Designing a minibinder for a bacterial group II intron maturase-specific domain-containing protein

Target sequence: MKDPGSSFDFLGFTFRFDRSLYGAGRYLNIVPSAKSLKRARERIHALTIRRIQKPVEEVIDHVNRFLIGWGNYFSFGYPKVSFKTLDWYVQTRFSRFMRTRSHRHCRHLAGASLYRALMSKGLVYLHKRAVNSL

Starting binder sequence: DDRRELILLFAEFIFFKREARAKRPGSPGRRRALRGARRAKRRLLAFAHANGGMSASDVAEMLRSLFSPFAEEDPEFQELLREIEDD

In silico complex, binder last:
């Protein structure tokens, strides 16, 4: 961009301005920062590693507590893409968690069936909460 | 909405404060950035008063509440709030 907008990270967000504020601020984009997303993925990974010897329902509860807090904090900007990204990562983690634990009832689940099974066990999906919160 | 406008004006304040910090003391660029920061602060407080009767302390508390999980120990955030309350 020949006259690039300004951006900065602050308090876990990236604040991105469309144009220089010295002329006129016209557009502000507020999203979770890349560092915030990376930290969220690291936390979700730690909560879902196979060394955790807990029932899947308890793991879901721990992930939910993190997701609810994270989602509430980041909901006031434009979080939809970031929420979908994190939801995809969570589902990927649970897919791996289920396969490595020989959970007979969940071992055959994939895609939409896994999605529905996790939802039925109460797993929070951030993109669905953001739509309902607005 | 009013909350979005308040956050936008606060972000402008942050931007100009950071710009000023990056410039040499006494330079024209620093003075321009400080004028931008004062303008953004003035607009923030005027908007908050006109659109909700909020005092500077009310604005600071609202901002503290919005950012509380990550901002309670952030020195830059606390300094920015102090400057807002010093109107």
């Amino acid at each position: 961009m020949k006259d690039p907008g300004s951006s900065f990270d602050f308090l876990g967000f990236t604040f991105r301005f469309d144009r220089s504020l010295y002329g006129a601020g016209r557009y502000l984009n507020i999203v979770p920062s890349a560092k915030s997303l990376k930290r969220a993925r690291e936390r979700i990974h730690a909560l879902t590693i196979r060394r955790i010897q807990k029932p899947v329902e308890e793991v879901i509860d721990h992930v939910n507590r993190f997701l609810i807090g994270w989602g509430n904090y980041f909901s006031f900007g434009y979080p939809k893409v970031s929420f979908k990204t994190l939801d995809w990562y969570v589902q990927t983690r649970f897919s791996r968690f289920m396969r490595t634990r020989s959970h007979r009832h969940c071992r055959h689940l994939a895609g939409a069936s896994l999605y529905r099974a996790l939802m039925s066990k109460g797993l929070v999906y951030l993109h669905k909460r953001a739509v309902n919160s607005l | 909405d009013d909350r979005r406008e308040l956050i936008l004006l606060f972000a402008e304040f942050i931007f100009f404060k950071r710009e000023a910090r990056a410039k040499r003391p006494g330079s024209p660029g620093r003075r321009r950035a400080l004028r931008g920061a004062r303008r953004a602060k003035r607009r923030l407080l005027a908007f908050a008063h006109a659109n909700g009767g909020m005092s500077a302390s009310d604005v600071a508390e609202m901002l503290r509440s919005l950012f509380s999980p990550f901002a309670e120990e952030d020195p830059e955030f606390q300094e920015l709030l102090r400057e807002i309350e010093d109107d």

Every structure and binding effect here is a computer prediction, not a measurement.

In the starting design, what is replacing Arg3 with Val, Arg4 with Met and Glu19 with Met, all in helix 1, likely to do to binding?

Result: Likely diminish it, so the starting design stays. Arg4 hydrogen-bonds to target Tyr78, whereas Met4 rests against target Phe76. Val3 only grazes that ring, position 19 makes no lasting contact either way, and binder Ala11 loses target Phe17. Giving up a polar side chain near Tyr78 may contribute, but the replacements cannot be separated.

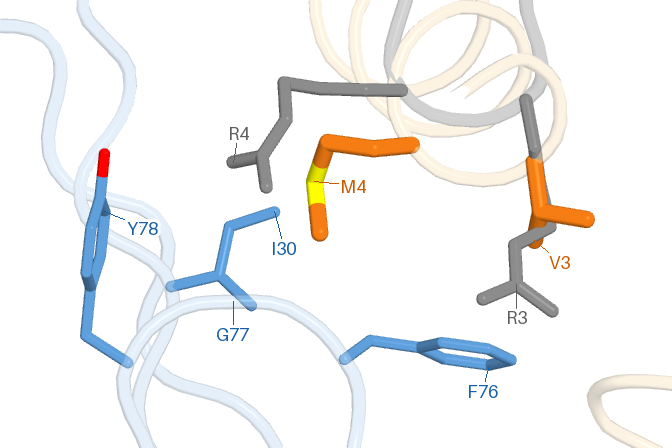
Arg4 to Met and Arg3 to Val near target Phe76 and Tyr78, with old side chains gray, new ones orange and target residues blue. Here and below, any dashes link polar atoms that lie close in one sampled model; the text counts only contacts that most of the models share.

Are Arg3 to Gln, Phe67 to Gln and Pro69 to Asn together a neutral change?

Result: Yes, predicted neutral, and not kept. In helix 3, Phe67 covers target Leu11, Phe13 and Phe76, while Gln67 retains only Leu11. Asn69 gives up proline's contact with target Tyr73, and position 3 stays free. The binder shifts, losing some other contacts, but its Arg4 gains hydrogen bonds to target Asn72 and Ser75, which may compensate.

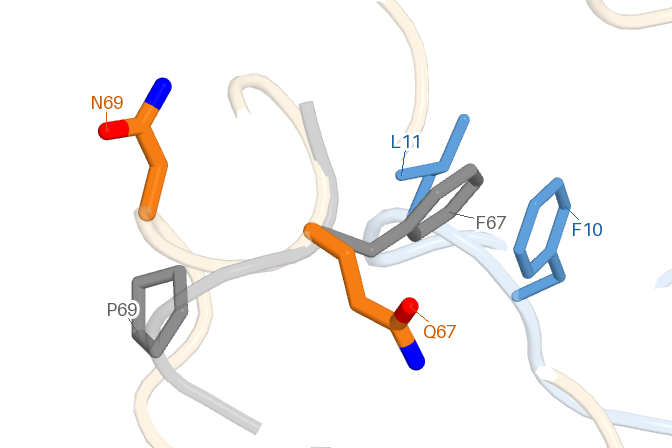
Phe67 to Gln and Pro69 to Asn near target Phe10 and Leu11, with the old binder superimposed on the new pose.

Before Phe70 to Leu goes on the order sheet, does it hurt binding?

Result: No, it is predicted to be essentially neutral, and Phe70 stays. This helix 4 ring lies against target Tyr73. Leucine keeps that contact and adds target Leu11, suggesting that aromaticity is unnecessary here.

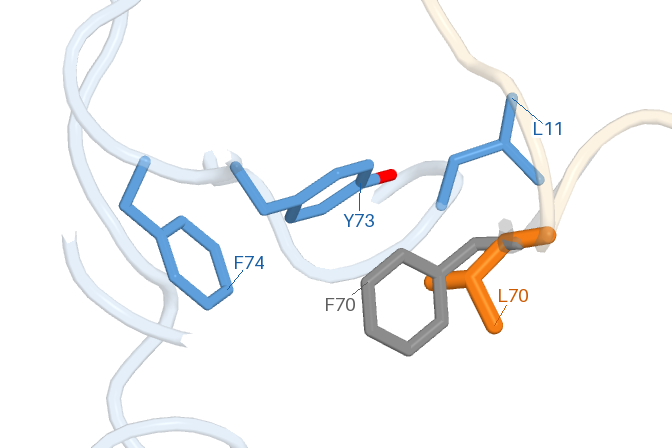
Phe70 to Leu beside target Leu11, Tyr73 and Phe74.

Is the design with Phe16 to Tyr, Glu19 to Val and Phe67 to Leu a gain, a loss or neutral?

Result: A large predicted loss, and it is discarded. No reliable bound arrangement emerges. Of the original residues, only Phe67 has lasting target contacts, yet an earlier design tolerates glutamine there, so the contacts leave this unexplained.

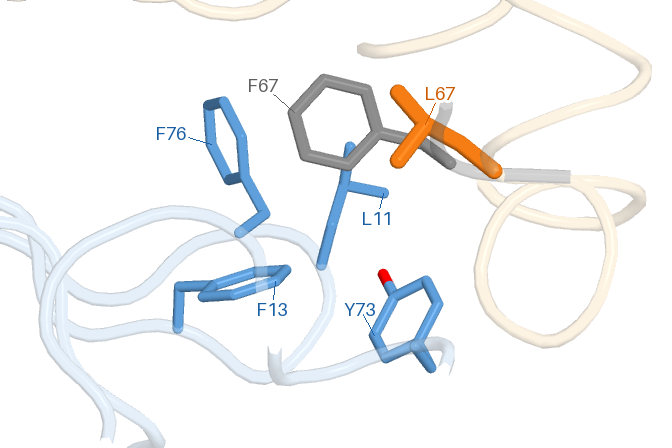
Phe67 to Leu near target Leu11, Phe13 and Phe76.

What is Phe15 to Arg, in helix 1, likely to do to binding?

Result: Likely nothing, so it is not adopted. Binder Phe15 touches target Ser6, Phe8 and Phe17. Arginine keeps only Phe17, while binder Glu12 gains target Arg26. Arginine's long hydrocarbon stem may stand in for part of the ring.

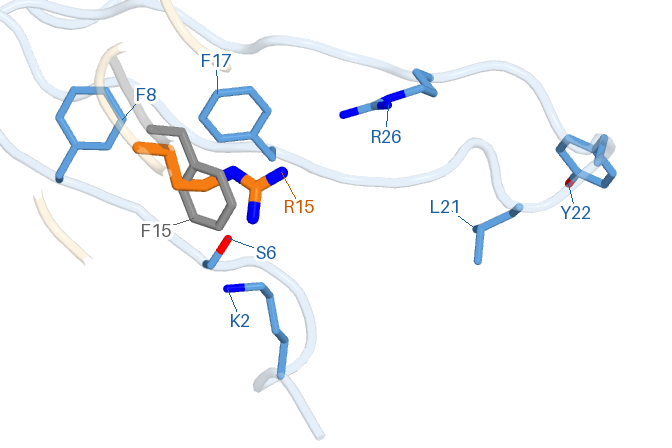
Phe15 to Arg near target Ser6, Phe8 and Phe17.

Is Ala71 to Leu, in helix 4, neutral as far as binding goes?

Result: No, it is predicted to be detrimental, and alanine stays. Both side chains touch target Leu11, but with leucine, the binder's loop residue Asp74 no longer does. The extra bulk may crowd this spot.

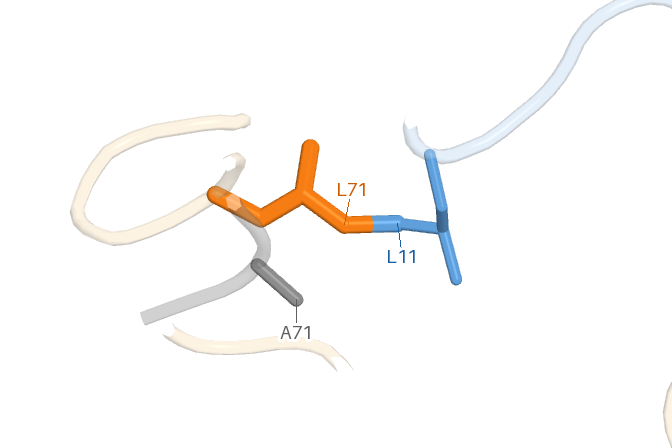
Ala71 to Leu beside target Leu11.

Would ordering Phe15 to Ile mean giving up some binding?

Result: Yes, predicted binding suffers, so Phe15 remains. Isoleucine holds target Phe8 but loses Ser6 and Phe17, and binder Ala11 loses target Leu28. Since arginine is tolerated, reaching Phe17 may matter more than being hydrophobic, and isoleucine is short and branched near the backbone.

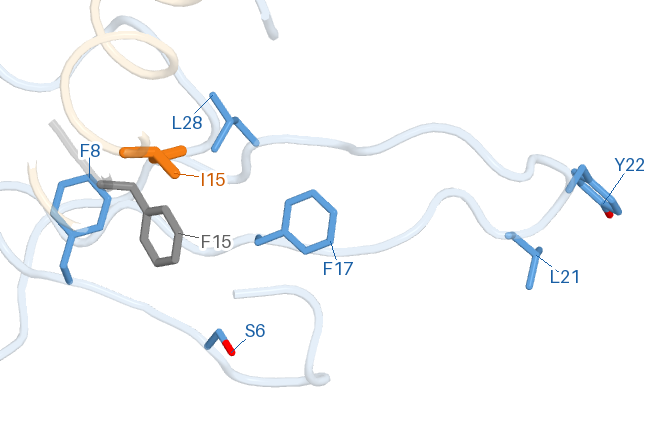
Phe15 to Ile near target Phe8, Phe17 and Leu28.

Label the design with Arg4 to Gln, Leu8 to Tyr and Phe70 to Arg: gain, loss or neutral?

Result: A predicted gain, making it the best design so far, with all three replacements carried forward. In helix 1, Leu8 touches only target Leu28, whereas Tyr8 spreads across the strand residues Phe17, Arg26, Tyr27 and Leu28. Arg70 keeps target Tyr73 and adds Phe74. Gln4 merely brushes target Tyr78, without arginine's hydrogen bond, and binder Ala11 loses target Phe15. Broader packing plausibly explains the gain, though no replacement is tested alone.

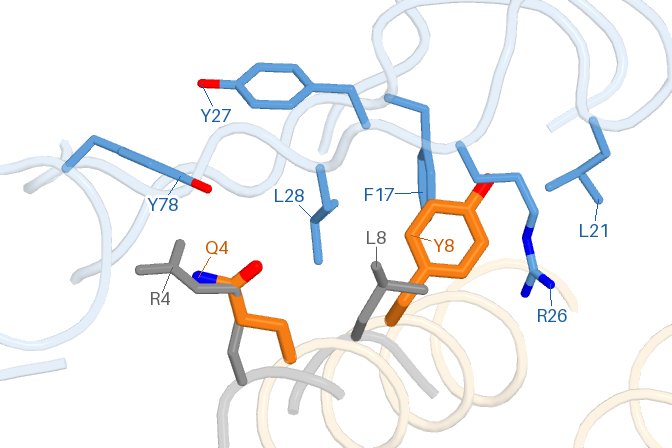
Leu8 to Tyr and Arg4 to Gln near target Phe17, Arg26, Tyr27, Leu28 and Tyr78.

Starting from that design, what are Tyr8 to Phe, Phe15 to Leu and Phe77 to Ser likely to do?

Result: Likely nothing, and none is kept. Binder Phe8 has the same partners as tyrosine, suggesting that the hydroxyl is dispensable. Leu15 touches target Lys2 and Phe8 and, unlike isoleucine, still reaches Phe17. In helix 5, Ser77 retains phenylalanine's contacts with target Phe10 and Leu11.

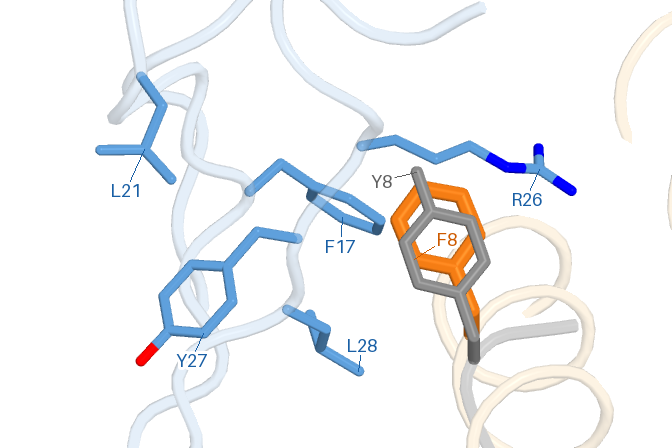
Tyr8 to Phe against target Phe17, Arg26, Tyr27 and Leu28.

Is combining Gln4 to Arg, Ile7 to Asn and Phe67 to Tyr a neutral change?

Result: No, it is predicted to be very detrimental, and it is dropped. Arg4 moves from glutamine's place near target Tyr78 to hydrogen-bond with the backbone of target Leu134. Asn7, like isoleucine, touches target Phe76, and Tyr67 keeps target Leu11, Phe13, Phe15 and Phe76. Lost contacts therefore do not explain it, but burying new polar groups against hydrophobic side chains may be costly.

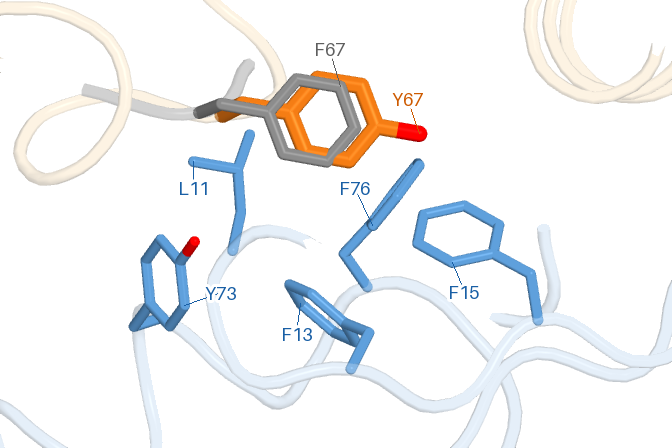
Phe67 to Tyr among target Leu11, Phe13, Phe15 and Phe76.

Before ordering Arg3 to Gly, Ile14 to Tyr and Arg70 to Leu, should we expect them to hurt binding?

Result: Yes, predicted binding suffers badly, and none is retained. The binder cannot be placed with confidence. Beforehand, Arg3 is free, Ile14 in helix 1 sits against target Phe8 and Phe10, and Arg70 meets target Tyr73 and Phe74. Leu70 is tolerated earlier, so suspicion falls on tyrosine's bulk or glycine's tendency to loosen helices.

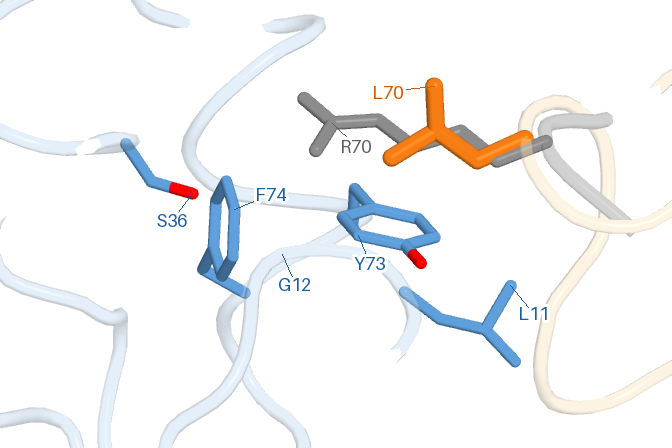
Arg70 to Leu near target Leu11, Tyr73 and Phe74.

Is Ile14 to Trp alone a gain, a loss or neutral?

Result: A large predicted loss, so isoleucine stays. Tryptophan still touches target Phe8 and Phe10, but binder Phe67, Arg70 and Asp74 lose target Phe13, Phe74 and Leu11, respectively. The big ring seems to prop the interface open.

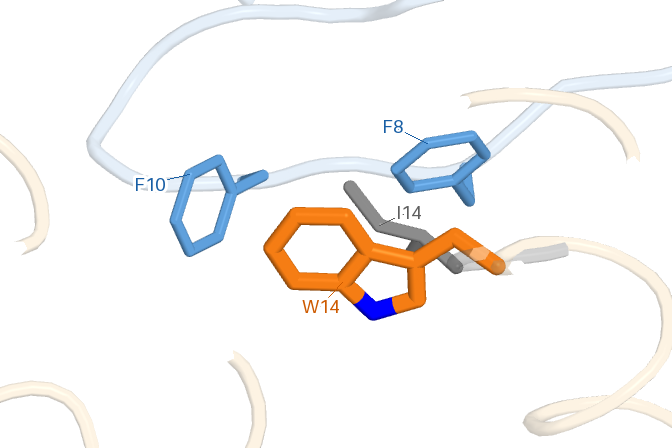
Ile14 to Trp against target Phe8 and Phe10.

What is Glu5 to His, in helix 1, likely to do to binding?

Result: Likely nothing, and Glu5 remains. Its salt bridge to target Arg26 disappears and histidine finds no lasting partner, while binder Gln4 gains a hydrogen bond to the backbone of target Leu134. The bridge may be worth little, or the new bond may offset it.

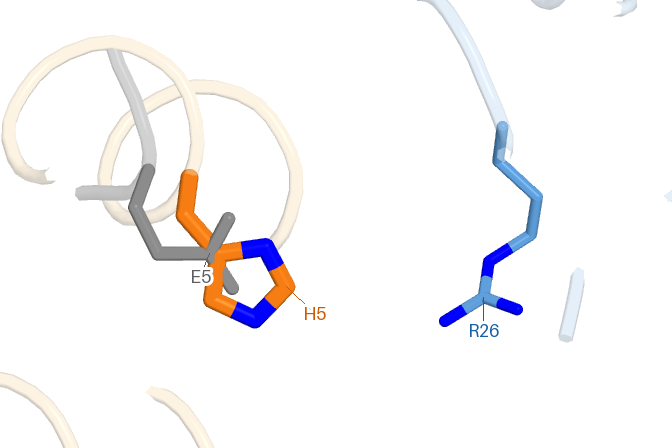
Glu5 to His near target Arg26.

Are Leu9 to Gln, Ala71 to Tyr and Asp74 to Leu neutral together?

Result: No, they are predicted to be strongly detrimental and are set aside. No trustworthy complex is obtained. Beforehand, Leu9 in helix 1 grazes target Arg26, while Ala71 lightly touches target Leu11 and Asp74 rests on it. Crowding by Tyr71 would fit the earlier Leu71 result, though the other replacements could contribute.

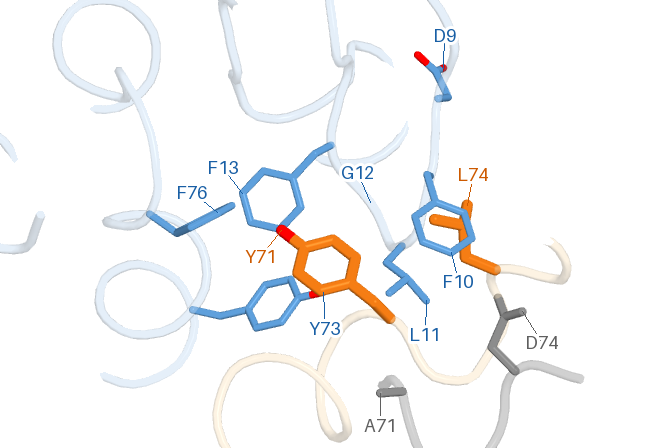
Ala71 to Tyr and Asp74 to Leu near target Phe10 and Leu11, with the variant superimposed on the earlier design's pose.

If Ile7 to Met goes on the order sheet, does binding suffer?

Result: No, it is predicted to help, and this becomes the best design so far. In helix 1, Ile7 reaches only target Phe76, while the longer, flexible methionine also meets Ile30 and Leu134, apparently filling a hydrophobic recess. Nearby, binder Arg3 gains a hydrogen bond to target Asn132, and Gln4 gains contact with target Tyr27 and a hydrogen bond to the Leu28 backbone. Binder Phe15 loses target Ser6.

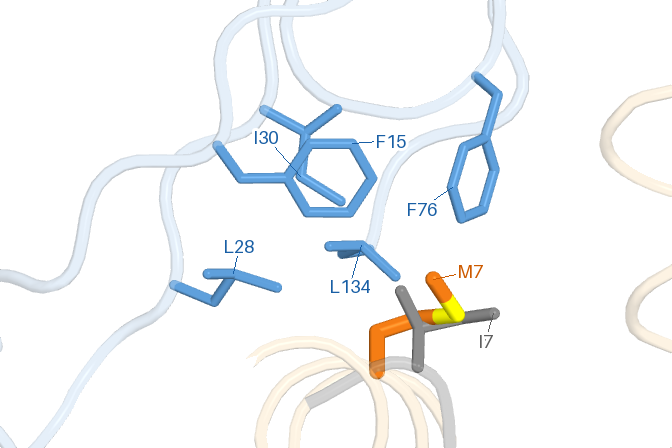
Ile7 to Met among target Ile30, Phe76 and Leu134.

With Met7 in place, label Gln4 to Tyr, Ile14 to Trp and Arg43 to Gln as a gain, a loss or neutral.

Result: A large predicted loss, and nothing is kept. The bound position becomes uncertain. Replacing Arg43 in helix 2 removes a positive charge near target Arg26, but replacing Gln4 removes the amide that hydrogen-bonds to target Tyr78 and the Leu28 backbone. Trp14, already damaging alone, may be explanation enough.

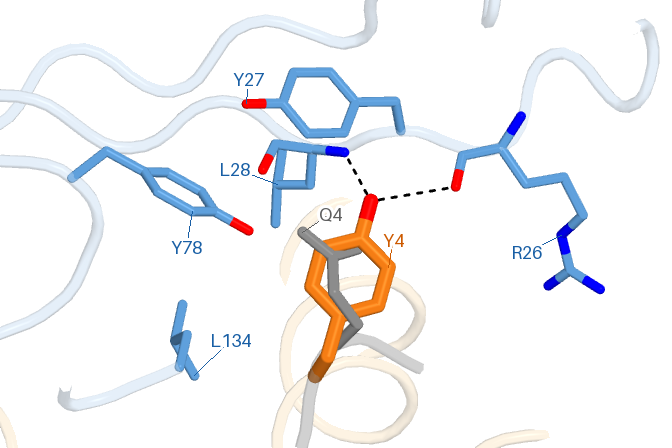
Gln4 to Tyr near target Tyr27, Leu28, Tyr78 and Leu134.

What is Ala50 to Arg likely to do to binding?

Result: Likely nothing, and alanine stays. Neither side chain at this helix 2 position makes lasting contact with the target, so the added charge presumably has no partner.

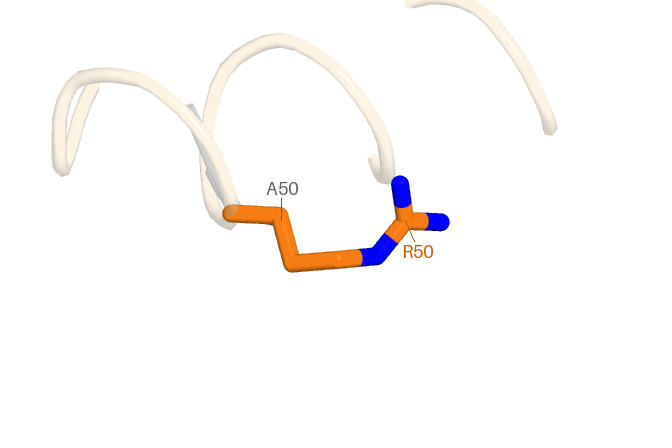
Ala50 to Arg, with no target residue close enough to draw.

Is Ala56 to Gly a neutral change?

Result: Yes, predicted neutral, and not adopted. This helix 3 position lies away from the target with either residue, so losing its methyl group appears to cost the interface nothing.

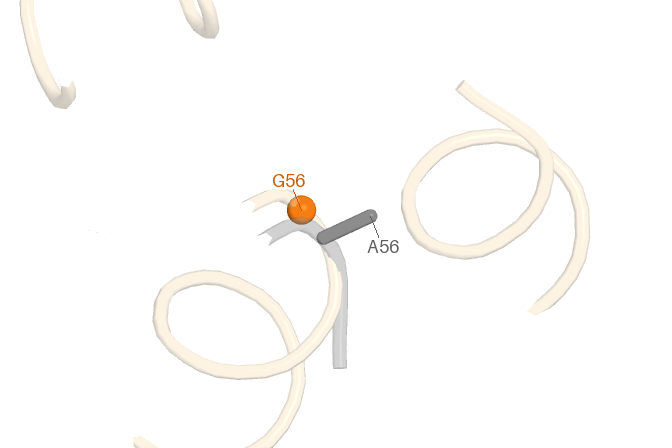
Ala56 to Gly, with no target residue near enough to show.

The best design overall carries Arg4 to Gln, Ile7 to Met, Leu8 to Tyr and Phe70 to Arg. It is predicted to bind far better than the starting design, with a confidently modelled interface.

Final binder sequence: DDRQELMYLFAEFIFFKREARAKRPGSPGRRRALRGARRAKRRLLAFAHANGGMSASDVAEMLRSLFSPRAEEDPEFQELLREIEDD

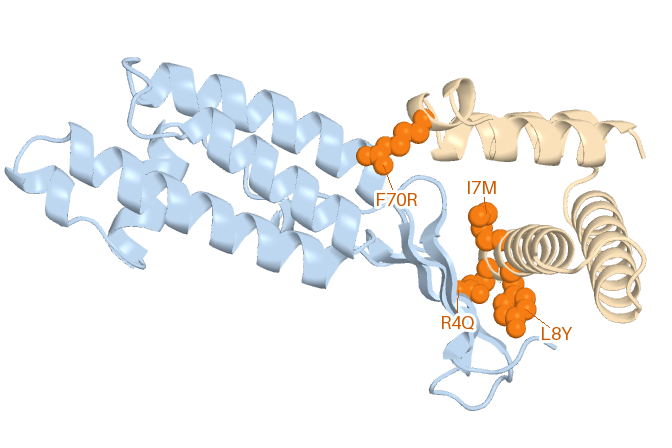
The final complex, with the target pale blue, the binder pale orange and side chains that differ from the start as orange spheres.

The predictions favor a binder whose first helix fits closely along the target's hydrophobic strands. Binder position 7 suits a long, flexible nonpolar side chain reaching target Ile30, Phe76 and Leu134. Position 8 suits an aromatic ring across target Phe17 and Arg26 to Leu28, and position 15 a side chain that reaches Phe17: Phe, Leu or Arg. Gln4 supplies hydrogen bonds at the edge. From the later helices, binder Phe67, Arg70 and Phe77 cover the target surface around Leu11, although each position tolerates some substitution.

The predictions favor keeping Ile14 compact and Ala71 small. They argue against large rings at 14, added bulk at 71, isoleucine at 15 and, less certainly, polar groups at 7 and 67 together. Neither the Glu5 salt bridge nor the distant positions 50 and 56 appears to matter much.